# Tuning a minibinder against a stress-response A/B barrel protein

The target is a stress-response A/B barrel domain-containing protein from Microbacteriaceae.

Target sequence: MYTVVEHWTPTQLFIEASAQERESLFGKVGAAMPQLQAAGVTCLGWGRAQAAPNSTEHDWIAVWQMTSTAAVAEFFEAVAAAGWYDYFDQVNTLSELVPVPDALGQLMSV

Starting minibinder: SLEDTPADQLTLEEVQKRRLYRLLAEARERRAAARAAAEPGGPTAGMTPGFVRQILRQAERLARQGVISQAELESIRAFFSQ

In silico complex, binder last:
């Protein structure tokens, strides 16, 4: 099980894009979702980033889970194919989550 | 080769390395197309700042992890600055 957290902010290209261009981009996103689900990609949700201590600099997050490395590959291929990164300044976190005691043990070794 | 290996047989690092190389290939295609169309724009002709930024961030992360070399990272940086 792999976890991806996307953090993004609209670029000038997205801000200047027409409603039709934005709808075209979002249509590609919507069209990719069934294939991603079949590959083992689950969307947990998208959200506006709220103020928090040591907040992300980005305006939005999305959280996803994936059942295999093949699903991870298919996910990032789909995001790039949609042209998402032309429109959004984005950073990604990719991880295989472990139980907290295992993570603490790893941290003791750094 | 990474391009020929099924993704379920790759590590996460290898999946991301392959993604980087595919993005670099697309960057080369976009720049060549822009230059063939006589478009101004220098080393990032045909590319948005967001597209360039994602490639550089990916390359920097993979270099920090030892997945690509520092020399390879500098070659990628040079592609976008020259």
């Amino acid at each position: 099980m792999y976890t991806v957290v996307e953090h993004w902010t609209p670029t000038q290209l997205f801000i200047e894009a027409s409603a039709q261009e934005r709808e075209s981009l979002f249509g590609k996103v919507g069209a990719a979702m069934p294939q991603l689900q079949a590959a083992g990609v689950t969307c947990l949700g998208w959200g506006r980033a709220q103020a928090a201590p040591n907040s992300t600099e980005h305006d939005w997050i999305a959280v996803w889970q994936m059942t295999s490395t093949a699903a991870v590959a298919e996910f990032f291929e789909a995001v790039a194919a949609a042209g998402w990164y032309d429109y959004f300044d984005q950073v990604n976190t990719l991880s295989e989550l472990v139980p907290v005691p295992d993570a603490l043990g790893q941290l003791m070794s750094v | 080769s990474l391009e020929d290996t099924p993704a379920d047989q790759l590590t996460l690092e290898e999946v991301q390395k392959r993604r980087l190389y595919r993005l670099l290939a697309e960057a080369r295609e976009r720049r060549a197309a822009a230059r063939a169309a006589a478009e101004p724009g220098g080393p990032t002709a045909g590319m948005t700042p967001g597209f360039v930024r994602q490639i550089l961030r990916q390359a920097e992360r993979l270099a920090r992890q030892g997945v690509i070399s520092q020399a390879e990272l500098e070659s990628i940086r040079a592609f976008f600055s020259q």

All structures and outcomes here are computed predictions, and none has been tested experimentally.

## A7L

Binder Ala7, in a loop, rests against target Ala70 and hydrogen-bonds through its backbone to Thr69. In the model, the A7L mutant should bind less avidly than the parent sequence, the best design so far. No reliable binding mode emerges, perhaps because leucine is too bulky for this close approach.

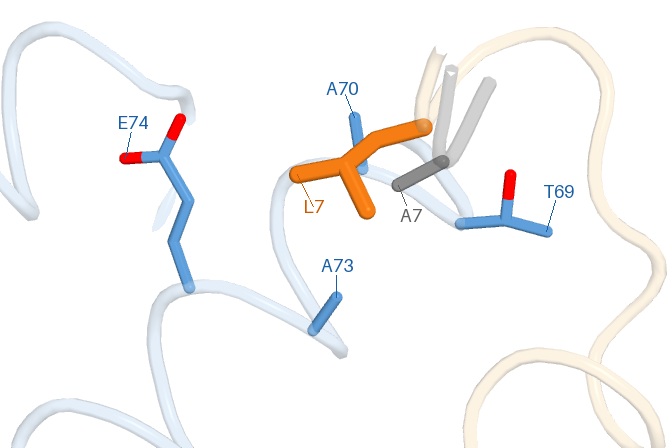
A7L near target Thr69 and Ala70, with the old side chain gray, the new one orange and target residues blue. In every panel, a dashed line is a polar contact in that particular model; the description keeps to bonds found in a majority of the models.

## R53Y

Arg53, in the binder's second helix, lies against target Asp89 and forms a salt bridge with it. One would expect R53Y to bind more weakly than the parent. Its placement is uncertain, and losing the positive charge opposite Asp89 is a plausible cause.

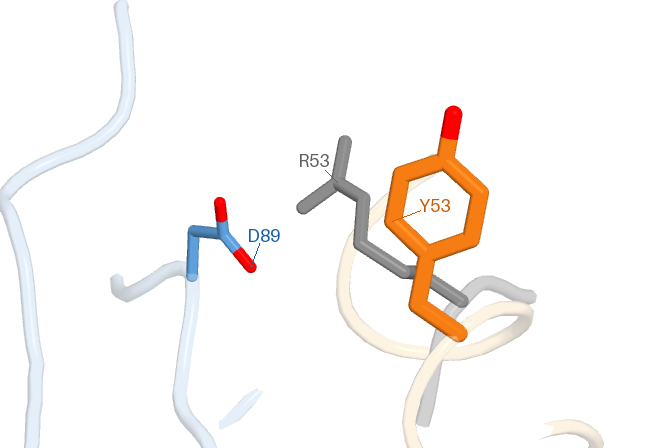
R53Y beside target Asp89.

## Q54Y

Next door, binder Gln54 packs against target Tyr85. The Q54Y variant is predicted to bind far better and becomes the parent sequence. Tyr54 hydrogen-bonds to target Tyr85 and Asn92 while leaning on Tyr85 and Gln90. Tyrosine probably suits this spot because it combines a broad ring with a polar tip.

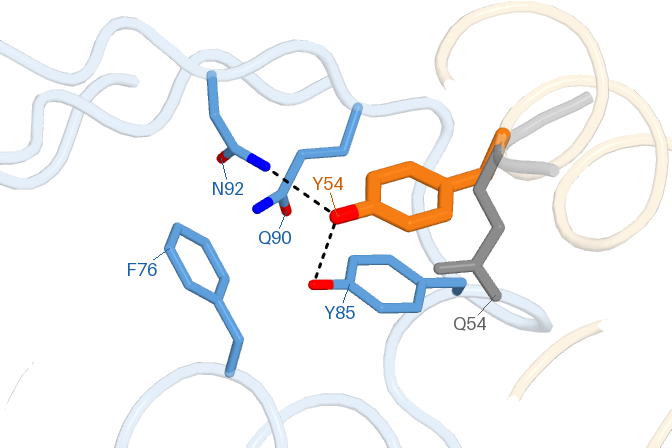
Q54Y among target Phe76, Tyr85, Gln90 and Asn92.

## R57L

A helical turn along, binder Arg57 salt-bridges to target Asp89, hydrogen-bonds to the Gln90 backbone and rests on Val91. R57L is predicted to preserve affinity, and the parent stays. Leucine merely grazes Val91, so arginine's polar contacts appear dispensable here.

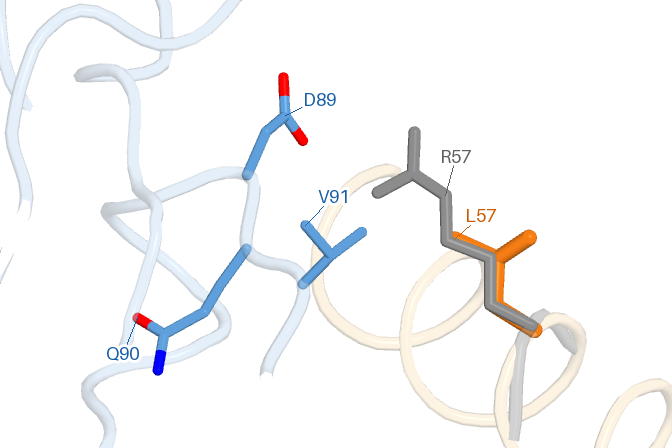
R57L opposite target Asp89, Gln90 and Val91.

## D8Q/R22L

Binder loop residue Asp8 skims target Thr69 and Ala70, while Arg22, in the first helix, packs and salt-bridges with Glu77. The D8Q/R22L mutant should bind far less avidly than the parent, according to the model, which cannot place it with confidence. Leucine cannot pair with Glu77, but either substitution could be responsible.

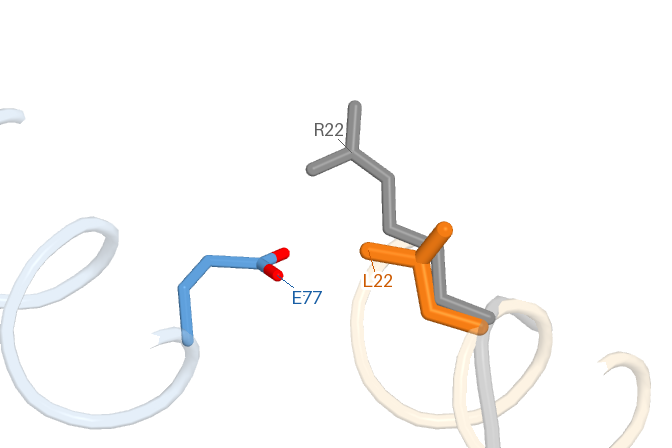
R22L near target Glu77, with the variant overlaid on the parent's pose.

## D8H

This mutant changes only Asp8, with its light touch on target Thr69 and Ala70. One would expect D8H to bind much more weakly than the parent, and no dependable complex emerges. Such slight contacts don't explain the drop. Aspartate may help organize the binder's loop, which would also fit the D8Q/R22L result.

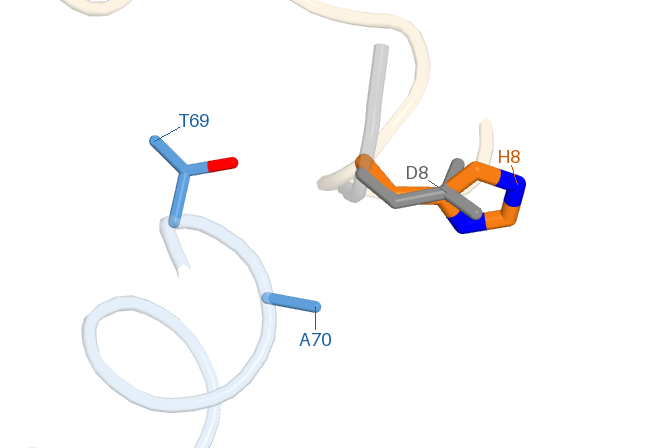
D8H near target Thr69 and Ala70, overlaid on the parent's pose.

## L23I/F51S

Leu23, in the binder's first helix, brushes target Ala80. Phe51, in the second, shares a backbone-to-backbone hydrogen bond with Tyr85. The L23I/F51S variant is predicted to bind far worse, with no settled position on the target. Losing the ring or adding a beta-branched residue could disturb the helices, but this mutant cannot separate the two.

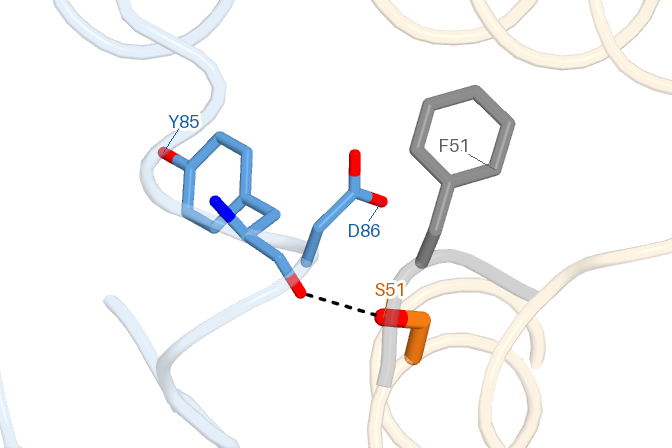
F51S near target Tyr85 and Asp86.

## F51M

Here binder Phe51, backbone-bonded to target Tyr85, changes alone. F51M is predicted to lower affinity sharply, and its docking is unreliable. Methionine is also hydrophobic and could make the same backbone bond, so the ring's flat, rigid shape may be what positions this part of the binder.

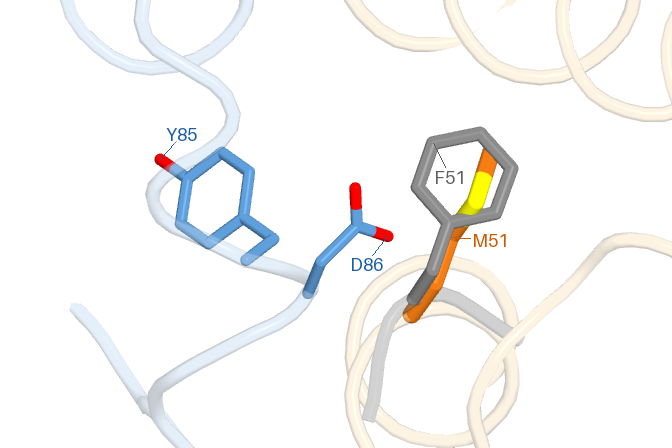
F51M beside target Tyr85 and Asp86.

## G50S

Gly50, in the binder's second helix, makes only glancing contact with target Tyr85. In the model, the G50S mutant should bind more avidly, and it becomes the parent. Serine hydrogen-bonds to the backbone of target Tyr85 and Asp86, and binder Phe51 now packs against Tyr85. A small hydroxyl side chain seems to reach the target's backbone without crowding it.

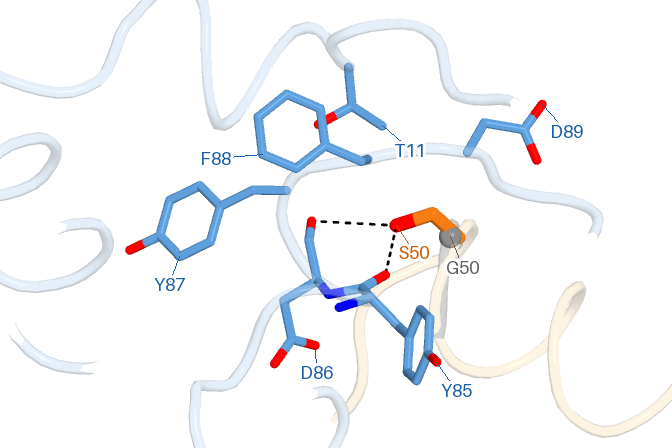
G50S near target Tyr85, Asp86 and Asp89.

## R30K/F51K

Arg30, in the binder's first helix, salt-bridges to target Asp86, while Phe51 meets Tyr85 through both packing and a backbone bond. One would expect R30K/F51K to bind far more weakly than the parent. The model finds no convincing arrangement. Losing the ring could be enough, given F51M, so the effect of lysine at 30 remains unknown.

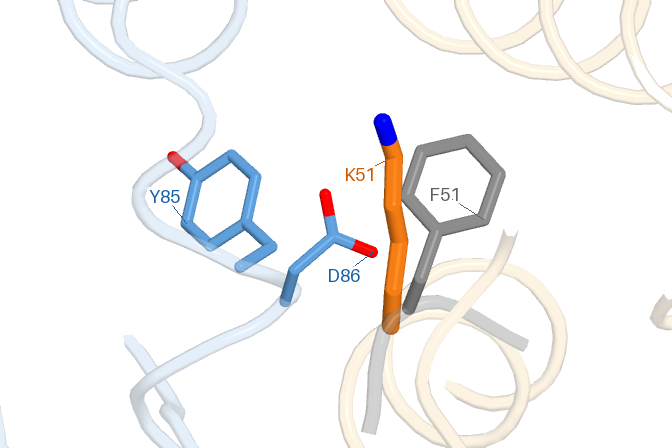
F51K near target Tyr85 and Asp86, with the variant overlaid on the parent's pose.

## R57V

In the current parent, binder Arg57 pairs with target Asp89 and lies against Val91. The R57V variant is predicted to bind about equally and is not carried forward. Valine only brushes Val91, while binder Ser50 picks up packing against Asp89. As with leucine, the salt bridge seems expendable, possibly because binder Arg53 can serve the same aspartate.

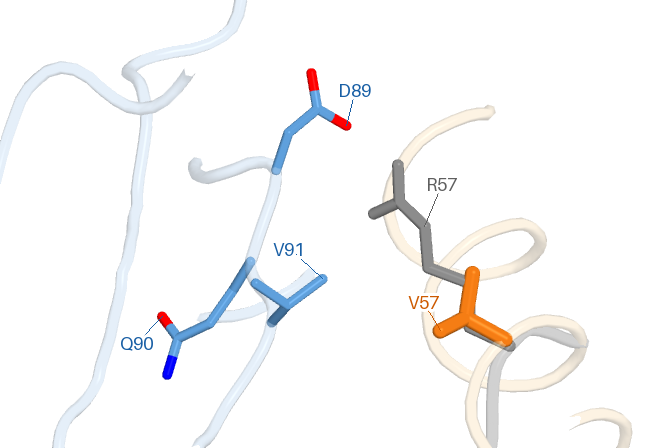
R57V opposite target Asp89, Gln90 and Val91.

## R30H

This substitution replaces binder Arg30, the salt-bridge partner of target Asp86. R30H is predicted to lower affinity greatly. His30 makes no lasting contact with the target, probably because it is shorter than arginine and mostly uncharged.

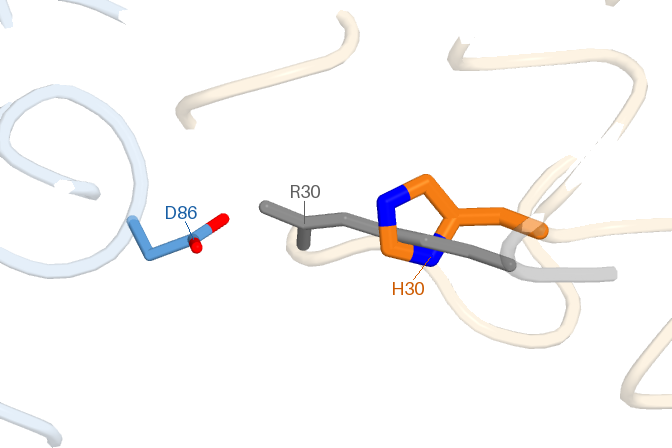
R30H and target Asp86.

## L10M/F51R

Binder loop residue Leu10 hydrogen-bonds through its backbone to target Thr69, and Phe51 packs and backbone-bonds with Tyr85. The L10M/F51R mutant should bind far less avidly than the parent in the model, where it has no well-defined placement. This fits a need for the ring at 51, though Met10 may contribute.

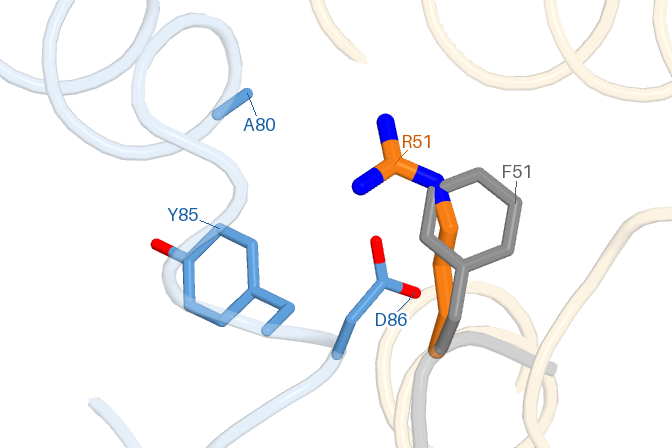
F51R near target Ala80, Tyr85 and Asp86.

## Q16L/R19Q

Both positions lie in the binder's first helix. Gln16 now just grazes target Leu94, while Arg19 packs against Phe76 and Glu77 and salt-bridges to the latter. One would expect Q16L/R19Q to bind more tightly, and it becomes the parent.

Leu16 settles against target Phe76 and Leu94. Gln19 gives up the salt bridge but stays against Phe76 and hydrogen-bonds to its backbone. Elsewhere, binder Val15 takes over packing on target Thr69 from Leu12, and Ser50 gains contact with Asp89. Better coverage of a hydrophobic patch is a likely explanation, though neither substitution can be credited alone.

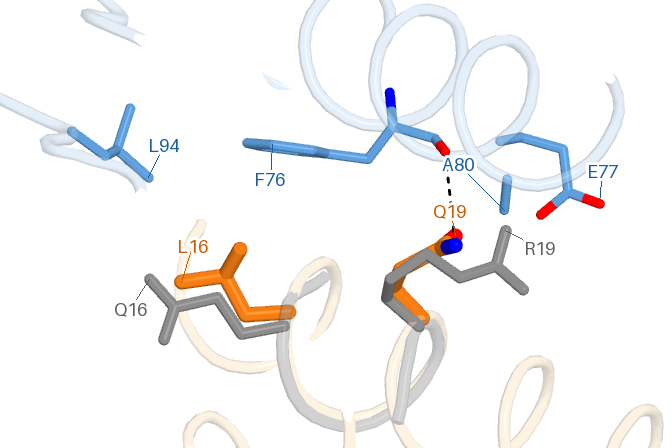
Q16L/R19Q among target Phe76, Glu77, Ala80 and Leu94.

## F51H

Binder Phe51 still rests on target Tyr85 and shares a backbone bond with it. The F51H variant is predicted to bind worse, so the parent stays. His51 keeps both interactions and adds a hydrogen bond to target Asp86, so the contacts don't explain the loss. A smaller, more polar ring may only partly replace phenylalanine, which would fit the steeper drops in mutants with no ring here.

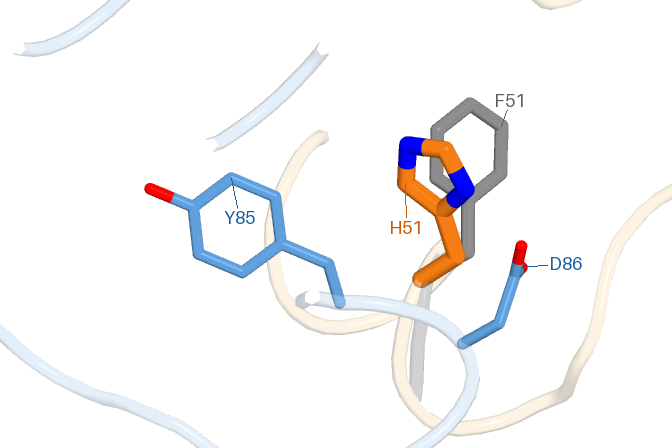
F51H beside target Tyr85 and Asp86.

## A33E

Ala33, in the binder's first helix, has no consistent contact with the target. A33E is predicted to preserve affinity and is not kept. Glutamate also stays clear of the target, which probably explains why the added charge matters little.

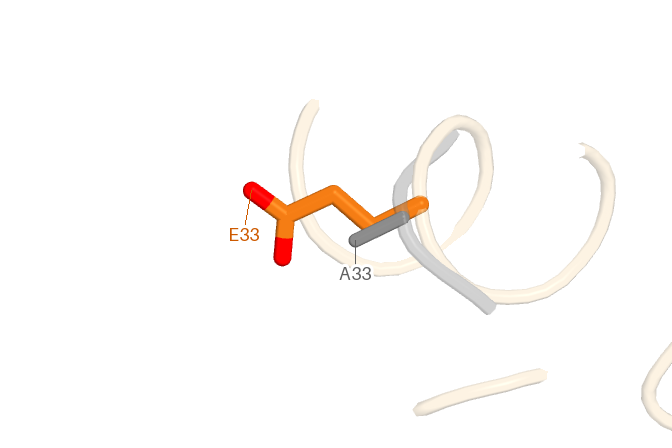
A33E, with no target residue close enough to be shown.

## What the target wants

The best design overall carries Q16L/R19Q/G50S/Q54Y. It is predicted to bind far better than the starting sequence, with a confidently modelled interface.

Final minibinder: SLEDTPADQLTLEEVLKRQLYRLLAEARERRAAARAAAEPGGPTAGMTPSFVRYILRQAERLARQGVISQAELESIRAFFSQ

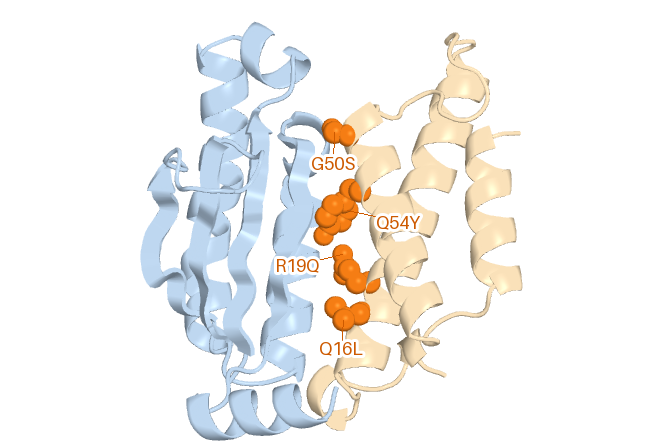
The final complex, with the target pale blue, the binder pale orange and side chains that differ from the start as orange spheres.

Around target Tyr85, the predictions favor three neighbors on the binder's second helix: serine at 50 to bond with the target's backbone, phenylalanine at 51 to pack, and tyrosine at 54 to pack and hydrogen-bond while also reaching Asn92.

On the first helix, they favor the pairing of Leu16 and Gln19 over target Phe76, with the leucine extending to Leu94. Binder Leu12 and Val15, never varied, add hydrophobic contact with target Tyr2, Val72 and Leu94, and with Thr69 and Ala73, respectively.

The target's acids favor binder arginines at 30, for Asp86, and at 53, for Asp89. Arg22 pairs with target Glu77 but was never changed alone. Binder Thr48 also hydrogen-bonds to Asp86, and the backbones of Ala7 and Leu10 hold target Thr69.

The predictions argue against bulk at binder position 7, replacing Asp8 or Phe51, and giving up the charge at 30 or 53. There is more freedom at 57, which accepts leucine or valine, and at 33, which accepts glutamate.